Interviewer: This site on an ASCH domain-containing protein from Aciduliprofundum mixes greasy and aromatic side chains with charged, polar loops. How does a nanobody cover the first kind without burying the second unpartnered? Here are the sequences.

Target: MTRYLNFSEDFMEKIKRGEKRATLRLGVKDYKVGEEVAIRCGDKIIGKAVIKSVNYKKFKELSQEDIILDGYKKKDELKSALEKFYGKFSEDNIFTQIIFELSEVH

Starting nanobody: QVQLVESGGGLVQAGGSLRLSCAASGFTGRITSVAWYRQAPGKEREWVAAIVISSGSTRYADSVKGRFTISRDNAKNTVYLQMNSLKPEDTAVYYCNVIAEKSDIYGLQYWGQGTQVTVSA

Predicted complex (target, then binder):
């Protein structure tokens, strides 16, 4: 049974273009490396992906490489995007970084 | 109204055990994960353990692996932290952190007020 990885519709084009190859989720998520997921942006299933990596990081521990994988150029942009969905969060909060690779595009 | 009720803290001698509880009520969204954090005086708050509510999957900080066990009772909407083989360096205020999913894509976090754990030598 295929699990969903859900995104805002705003991320659809970045994901399709390969610009957004990771997502940060507040807290601990149990996606597993090698798991296939359906990618859903808004109400649309746009394809499938394979989970390549699952990492647990504090926001303050993110590197520039992590920010780029998530589809952003600057840490402030990523922080603003996360605050849109979670409100303010502590620098000590754990995020699950999920790195994925598209395997099908609809 | 959202309520998080933490309990089970106290004073214990090194080598002893305590069980913390985090009871959640009043959430309109689905609780997806619960975590314990701790903060000792003069130190940054650190993550200790987490459980994914739907699957029961658990994760632990290296400093507590093998000594602490996080578990859930879904019927009571309660998460426990069993702390065994306690050491003085485990002394801290322990906080419950709940992530509840909205009807959207992402969720909101909620913090408890904390419960003090003191481990004497």
């Amino acid at each position: 049974m295929t699990r969903y990885l859900n995104f805002s519709e705003d991320f659809m084009e970045k994901i399709k273009r390969g610009e957004k190859r990771a997502t940060l989720r507040l807290g601990v998520k149990d996606y597993k490396v090698g798991e296939e997921v359906a990618i859903r942006c808004g109400d649309k299933i746009i394809g499938k992906a394979v989970i390549k990596s699952v990492n647990y990081k504090k926001f303050k521990e993110l590197s520039q490489e992590d920010i780029i994988l998530d589809g952003y150029k600057k840490k402030d942009e990523l922080k603003s995007a996360l605050e849109k969905f979670y409100g303010k969060f502590s620098e000590d909060n754990i995020f699950t970084q999920i790195i994925f690779e598209l395997s099908e595009v609809h | 109204q959202v309520q998080l009720v933490e309990s089970g803290g106290g004073l214990v001698q090194a080598g002893g055990s305590l069980r913390l509880s985090c009871a959640a009520s009043g959430f309109t969204g689905r609780i997806t994960s619960v975590a314990w954090y701790r903060q000792a005086p003069g130190k940054e708050r650190e993550w200790v353990a987490a459980i994914v509510i739907s699957s029961g999957s658990t994760r632990y900080a290296d400093s507590v692996k093998g000594r602490f066990t996080i578990s859930r009772d879904n019927a009571k909407n309660t998460v426990y932290l069993q702390m065994n083989s306690l050491k003085p360096e485990d002394t801290a205020v322990y906080y419950c952190n709940v992530i509840a999913e909205k009807s959207d894509i992402y969720g909101l976090q909620y913090w408890g007020q904390g419960t003090q754990v003191t481990v004497s030598a």

Designer: All structures and binding outcomes here come from computation, not measurement. Numbering runs sequentially along each chain, without an antibody scheme. Initially, the nanobody's CDR2 lies against the target's Val28 to Asp30 stretch and Tyr56, its CDR3 reaches target Asn6 to Ser8, Leu26 and Phe85, and its framework meets target Lys60, Asn93 and Ile94. Each mutant is made from the best design so far, the incumbent, and compared with it.

Interviewer: What happens with Val52 to Pro in CDR2 and Tyr106 to Phe in CDR3?

Designer: Predicted binding is reduced. Pro52 keeps valine's contacts with target Val28 and Asp30 but loses Lys29, while Phe106 rests on target Phe85 as tyrosine does. Proline's constrained backbone or the missing hydroxyl could outweigh the hydrogen bonds gained by binder Asp104. The start remains the incumbent.

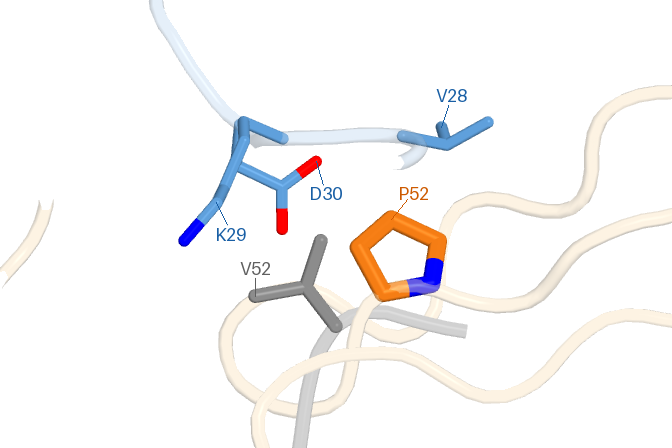
Val52 to Pro near target Val28, Lys29 and Asp30, with the old side chain gray, the new one orange and target residues blue. Throughout, dashed lines are the polar contacts of just the one model drawn; a bond that most other predictions lack is treated as absent in the text.

Interviewer: And Ser33 to Arg in CDR1, with Gly107 to Asn in CDR3?

Designer: The pair is strongly disfavored by the calculation. Ser33 only grazes target Gly27 and Val28, and Gly107 skims target Phe85 and Tyr86. The mutant has no reliable placement, so crowding by the larger side chains is only a guess.

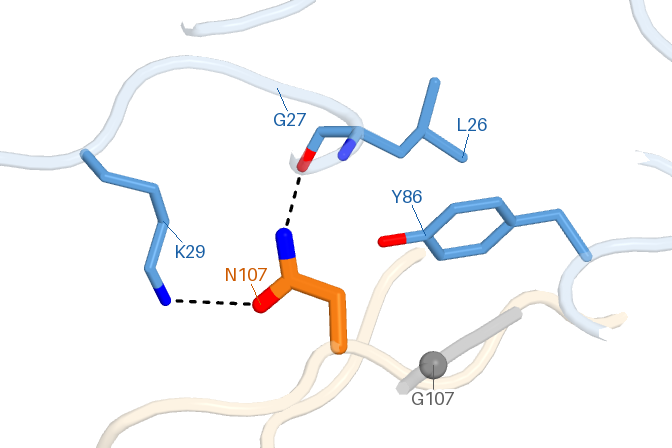
Gly107 to Asn, with target Leu26, Gly27, Lys29 and Tyr86.

Interviewer: What about Arg59 to Tyr in CDR2, with Tyr106 to Lys?

Designer: Predicted binding is essentially unchanged, so the incumbent stays. Tyr59 preserves packing on target Val28 and Tyr56 without arginine's hydrogen bond, and Lys106 largely lets go of target Phe85. Binder Asp104 gains a hydrogen bond to target Asn6, which may compensate.

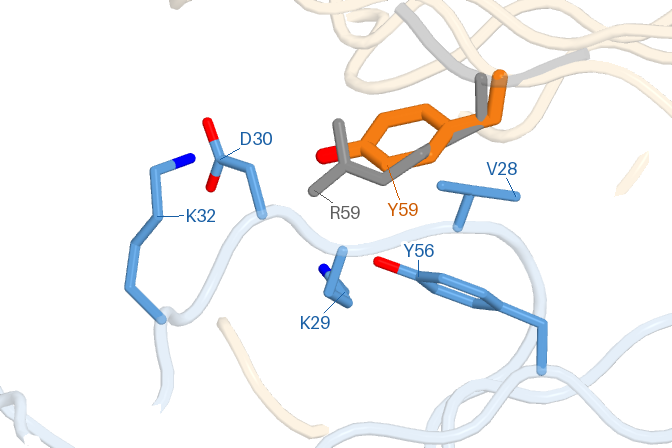
Arg59 to Tyr, with target Val28, Asp30 and Tyr56.

Interviewer: Suppose we combine Ser33 to Tyr with Gln109 to Asn in CDR3.

Designer: That is expected to hurt. Tyr33 now presses on target Gly27 and Val28, but binder Ala50 and Val52 lose contacts along that loop, suggesting the ring displaces its neighbors. The shorter Asn109 keeps target Leu26 and loses the hydrogen bond to Asn93.

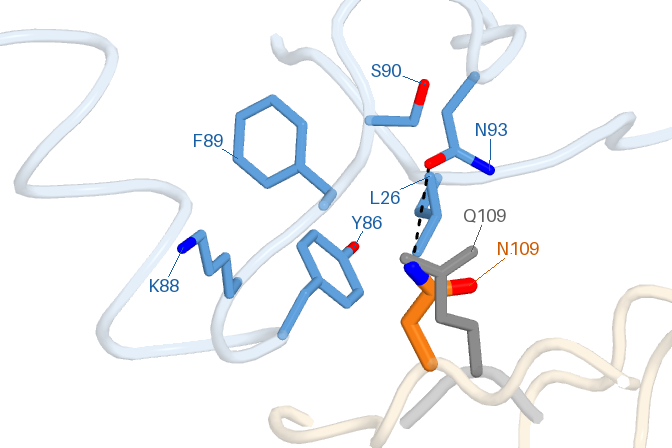
Gln109 to Asn, with target Leu26, Tyr86 and Asn93.

Interviewer: How do Asn97 to Asp and Tyr106 to Trp fare, both in CDR3?

Designer: They are predicted to diminish binding sharply, and no dependable complex emerges. One puts a charge where binder Asn97 brushes target Asn93, and the other enlarges the ring lying on target Phe85. Either might be hard to accommodate.

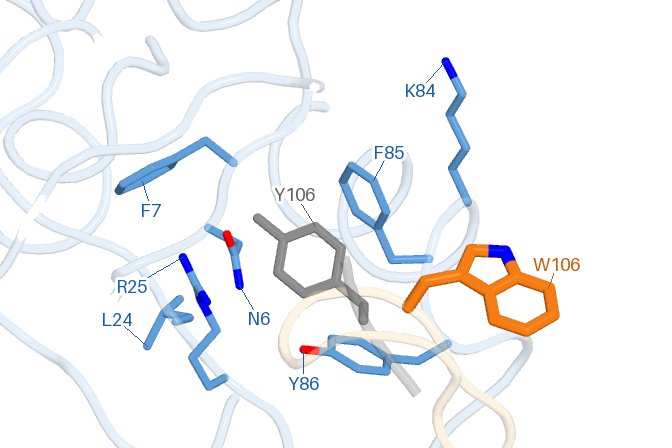
Tyr106 to Trp, with target Phe7, Lys84, Phe85 and Tyr86.

Interviewer: And Ser33 to Phe, plus Ala50 to Leu in CDR2?

Designer: Predicted binding is greatly reduced, again without a trustworthy pose. Ser33 skirts target Val28 and Ala50 sits against it, so both edits add bulk around one side chain. I infer that space is tight there.

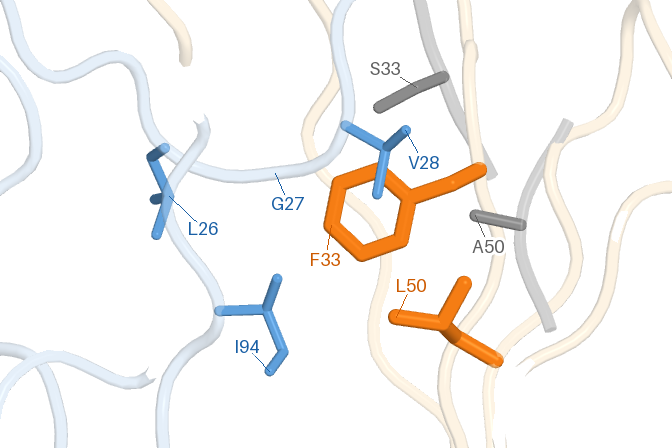
Ser33 to Phe and Ala50 to Leu, with target Gly27, Val28 and Ile94.

Interviewer: What of Ser33 to Gly with Tyr106 to Phe?

Designer: This mutant is disfavored by the calculation. Gly33 still grazes target Val28 and Phe106 keeps Phe85, but the nanobody shifts. Binder Arg30 forms a salt bridge with target Asp30 while nearing the like-charged target Arg3, and CDR2 loses contacts, including Ser55's hydrogen bond. Glycine may loosen CDR1, though Phe106 cannot be cleared.

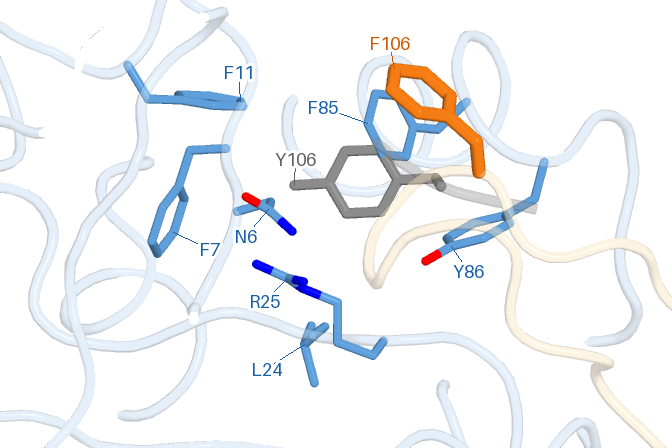
Tyr106 to Phe, with target Phe7, Phe85 and Tyr86.

Interviewer: What comes of Asp104 to Tyr and Leu108 to Val, in CDR3?

Designer: They are predicted to boost binding, and this becomes the incumbent. Asp104 has no steady partner, whereas Tyr104 lies against target Asn6. Val108 gives up leucine's faint touch on target Tyr86. The ring adds contact and valine might reshape the loop, but their shares cannot be separated.

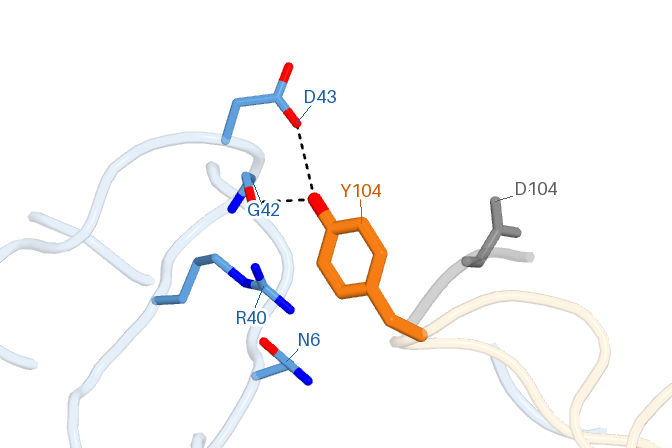
Asp104 to Tyr, with target Asn6, Arg40 and Gly42.

Interviewer: Now Ile105 to Leu, in CDR3, with Gln109 to Asn?

Designer: Predicted binding is improved, so both edits carry forward. Leu105 covers target Asn6, Phe7, Ser8 and Phe85, just as isoleucine does, and this time Asn109 keeps both target Leu26 and the Asn93 hydrogen bond. Elsewhere, binder Glu44 and Arg45 gain salt bridges to target Lys58 and Asp92, respectively, hinting that the whole nanobody settles slightly differently.

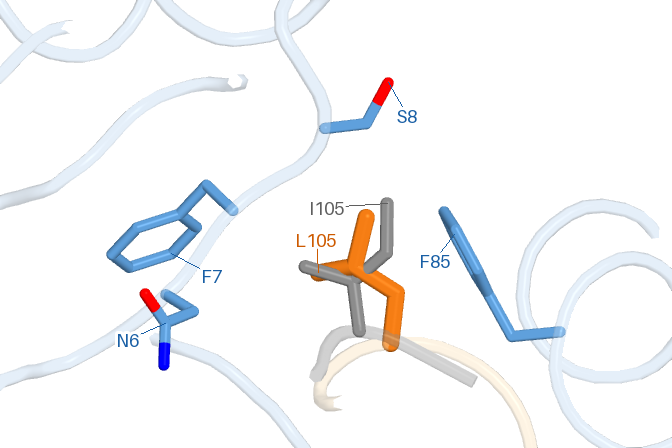
Ile105 to Leu, with target Asn6, Phe7, Ser8 and Phe85.

Interviewer: And Tyr104 to Met with Asn109 to Ser?

Designer: Predicted binding stays about level, and the incumbent holds. Met104 still packs on target Asn6, while little Ser109 bonds to target Asn93 but misses Leu26. Binder Leu105 and Gly107 lose their contacts with target Phe85, perhaps offset by binder Val52 regaining target Val28.

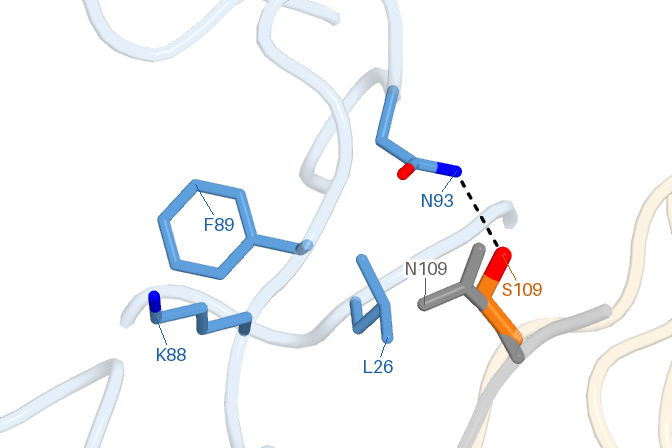
Asn109 to Ser, with target Leu26, Phe89 and Asn93.

Interviewer: How about Tyr104 to Thr with Leu105 to Asn?

Designer: These are expected to hurt badly. Neither new residue holds the target steadily, so the packing on Asn6, Phe7, Ser8 and Phe85 disappears, as does binder Gly107's backbone hydrogen bond to Phe85. A polar amide is probably a poor substitute for leucine against aromatic rings, although Thr104 may contribute.

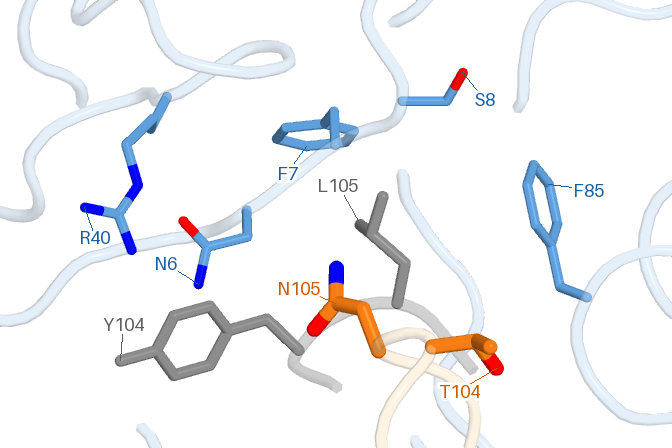
Leu105 to Asn and Tyr104 to Thr, with target Asn6, Phe7, Arg40 and Phe85.

Interviewer: What if Tyr104 to Asp and Leu105 to Ile restore those original residues?

Designer: Predicted binding is about unchanged, and the incumbent is kept. Ile105 matches leucine's contacts, and Asp104 now packs on and hydrogen-bonds to target Asn6, with a salt bridge to Arg40. Only Val108 and Asn109 distinguish this mutant from the start, so the earlier gains need not depend on Tyr104 or Leu105.

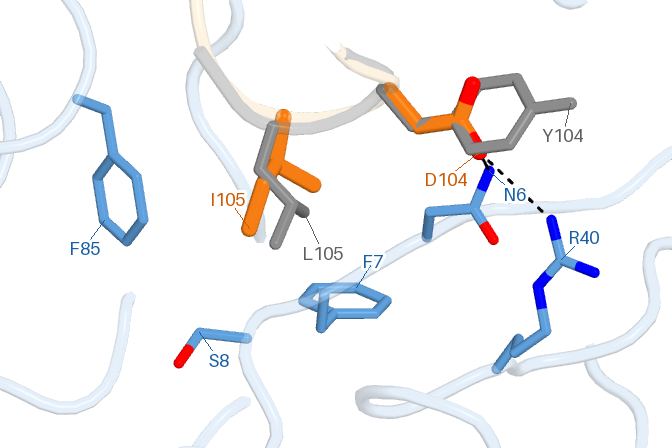
Leu105 to Ile and Tyr104 to Asp, with target Asn6, Phe7, Arg40 and Phe85.

Interviewer: What do Ser33 to Thr and Gly107 to Tyr do?

Designer: They are favored by the calculation, giving a new incumbent. Tyr107 retains the backbone hydrogen bond to target Phe85 and adds packing on Tyr86, plausibly covering surface that glycine cannot. Thr33 only brushes target Val28 and Lys29. Binder Tyr104 also gains hydrogen bonds to target Asn6 and the Gly42 backbone, so no single edit can claim the credit.

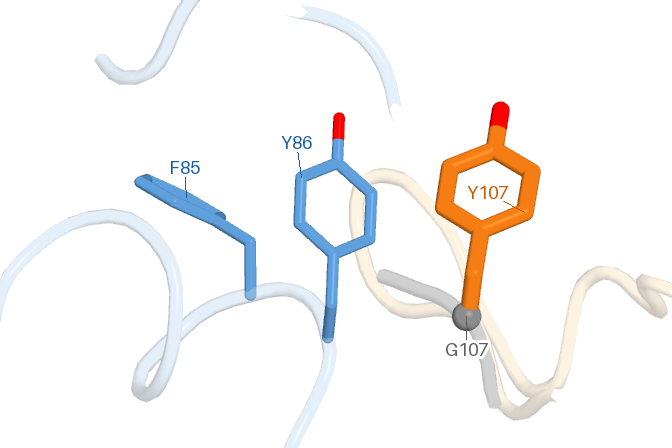
Gly107 to Tyr, with target Phe85 and Tyr86.

Interviewer: And Asn97 to His with Tyr107 to Leu?

Designer: The calculation has no clear preference, so the incumbent stands. Leu107 keeps both of tyrosine's contacts, suggesting a ring is optional. His97 forms a hydrogen bond to target Asn93, while binder Asn109 switches from that partner to the target backbone at Tyr86 and Lys88.

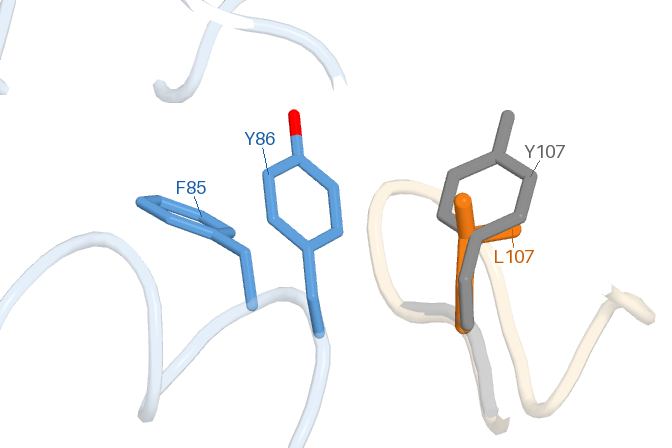
Tyr107 to Leu, with target Phe85 and Tyr86.

Interviewer: Where do Thr33 to Phe and Leu105 to Ser lead?

Designer: Predicted binding is severely reduced, with no credible pose. Phenylalanine brings bulk where threonine just touches target Val28 and Lys29, and serine removes the hydrocarbon covering target Phe7 and Phe85. Both resemble earlier losing edits, and either could suffice.

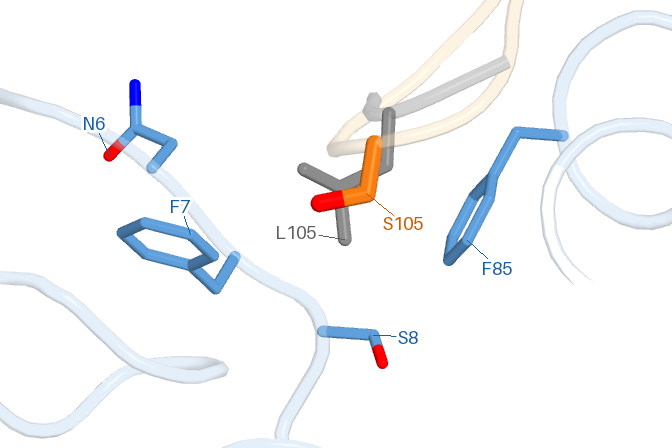
Leu105 to Ser, with target Asn6, Phe7, Ser8 and Phe85.

Interviewer: What about Ser55 to Phe in CDR2, with Tyr107 to Arg?

Designer: Predicted binding hardly moves, and neither edit is kept. Phe55 trades a hydrogen bond to target Asp30 for packing on Arg3, while binder Arg59 moves its hydrogen bond from target Tyr56 to the Asp30 backbone. Arg107 preserves the contacts with target Phe85 and Tyr86, presumably packing through its long aliphatic stem.

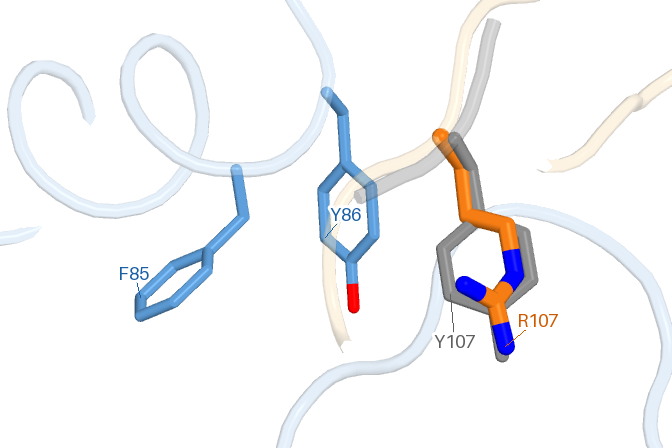
Tyr107 to Arg, with target Phe85 and Tyr86.

Interviewer: And Arg59 to Ala, with Ile99 to Val in CDR3?

Designer: Predicted binding is effectively unchanged, leaving the incumbent in place. Ala59 still touches target Tyr56 but loses the hydrogen bond and the packing on Val28 and Asp30. Val99 keeps target Leu26, and binder Val52 picks up target Val28. Arginine's extra contacts appear dispensable here.

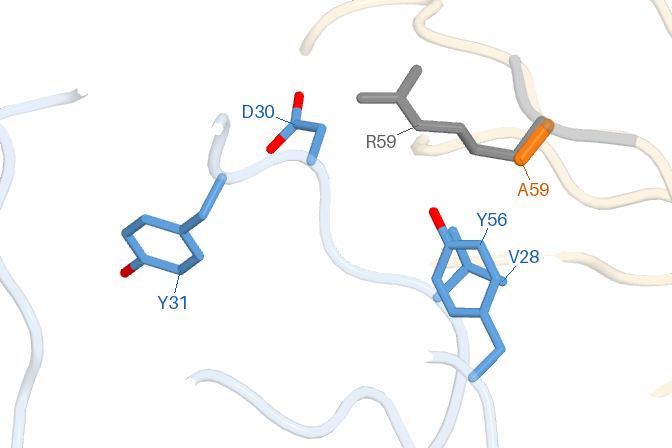
Arg59 to Ala, with target Val28, Asp30 and Tyr56.

Interviewer: How does Val52 to Phe with Tyr107 to Ile turn out?

Designer: It is predicted to diminish binding greatly, and the pose becomes uncertain. Phenylalanine may not fit where valine meets target Asp30. Alternatively, isoleucine's branch next to the backbone may disturb the hydrogen bond to target Phe85 that tyrosine, leucine and arginine all keep.

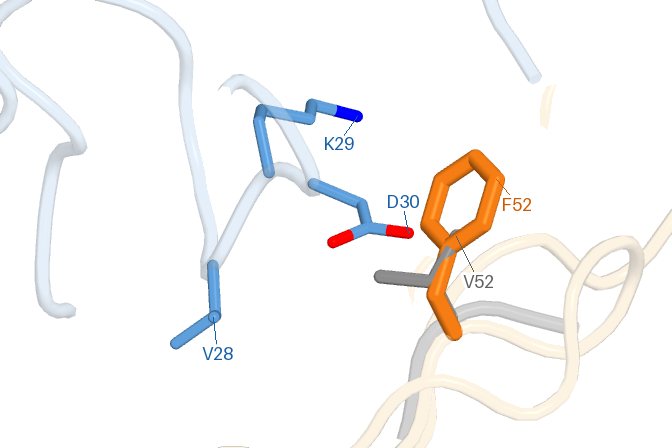
Val52 to Phe, with target Val28, Lys29 and Asp30.

Interviewer: Which design comes out best overall?

Designer: The incumbent carrying Thr33, Tyr104, Leu105, Tyr107, Val108 and Asn109. Its predicted binding is much improved over the start, and its interface is modelled with confidence.

Final nanobody: QVQLVESGGGLVQAGGSLRLSCAASGFTGRITTVAWYRQAPGKEREWVAAIVISSGSTRYADSVKGRFTISRDNAKNTVYLQMNSLKPEDTAVYYCNVIAEKSYLYYVNYWGQGTQVTVSA

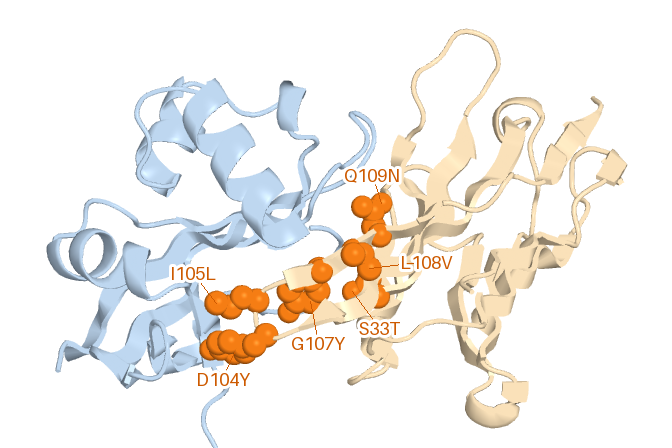
The whole final complex, with the target pale blue, the binder pale orange and side chains that differ from the start as orange spheres.

Interviewer: So what does this target want from a binder?

Designer: In CDR3, the predictions favor leucine or isoleucine at 105 against target Phe7 and Phe85, and a residue at 107 that covers target Tyr86 while keeping the backbone bond to Phe85; tyrosine, leucine and arginine all manage it. Position 104 meets target Asn6 with tyrosine, methionine or aspartate. Tyr106 on target Phe85 is a sensible default, along with an aliphatic residue at 99 for target Leu26 and a small polar one at 109 for Asn93.

Around the target's Val28 and Asp30, they favor compact residues such as Thr33, Ala50 and Val52, with binder Ser55 and Ser57 supplying hydrogen bonds, while 55 and 59 tolerate change. The framework's Tyr37, Trp47 and Trp111 cover the region around target Asn93 and Ile94, and its Glu44 and Arg45 provide salt bridges, though none of these is varied.

The predictions argue against bulk at 33, 50 or 52, glycine at 33, proline at 52, small polar residues at 105, phenylalanine or tryptophan at 106, and asparagine or isoleucine at 107. Because every mutant pairs two edits, the firmest lessons are those that recur: keep 33 compact and 105 hydrophobic.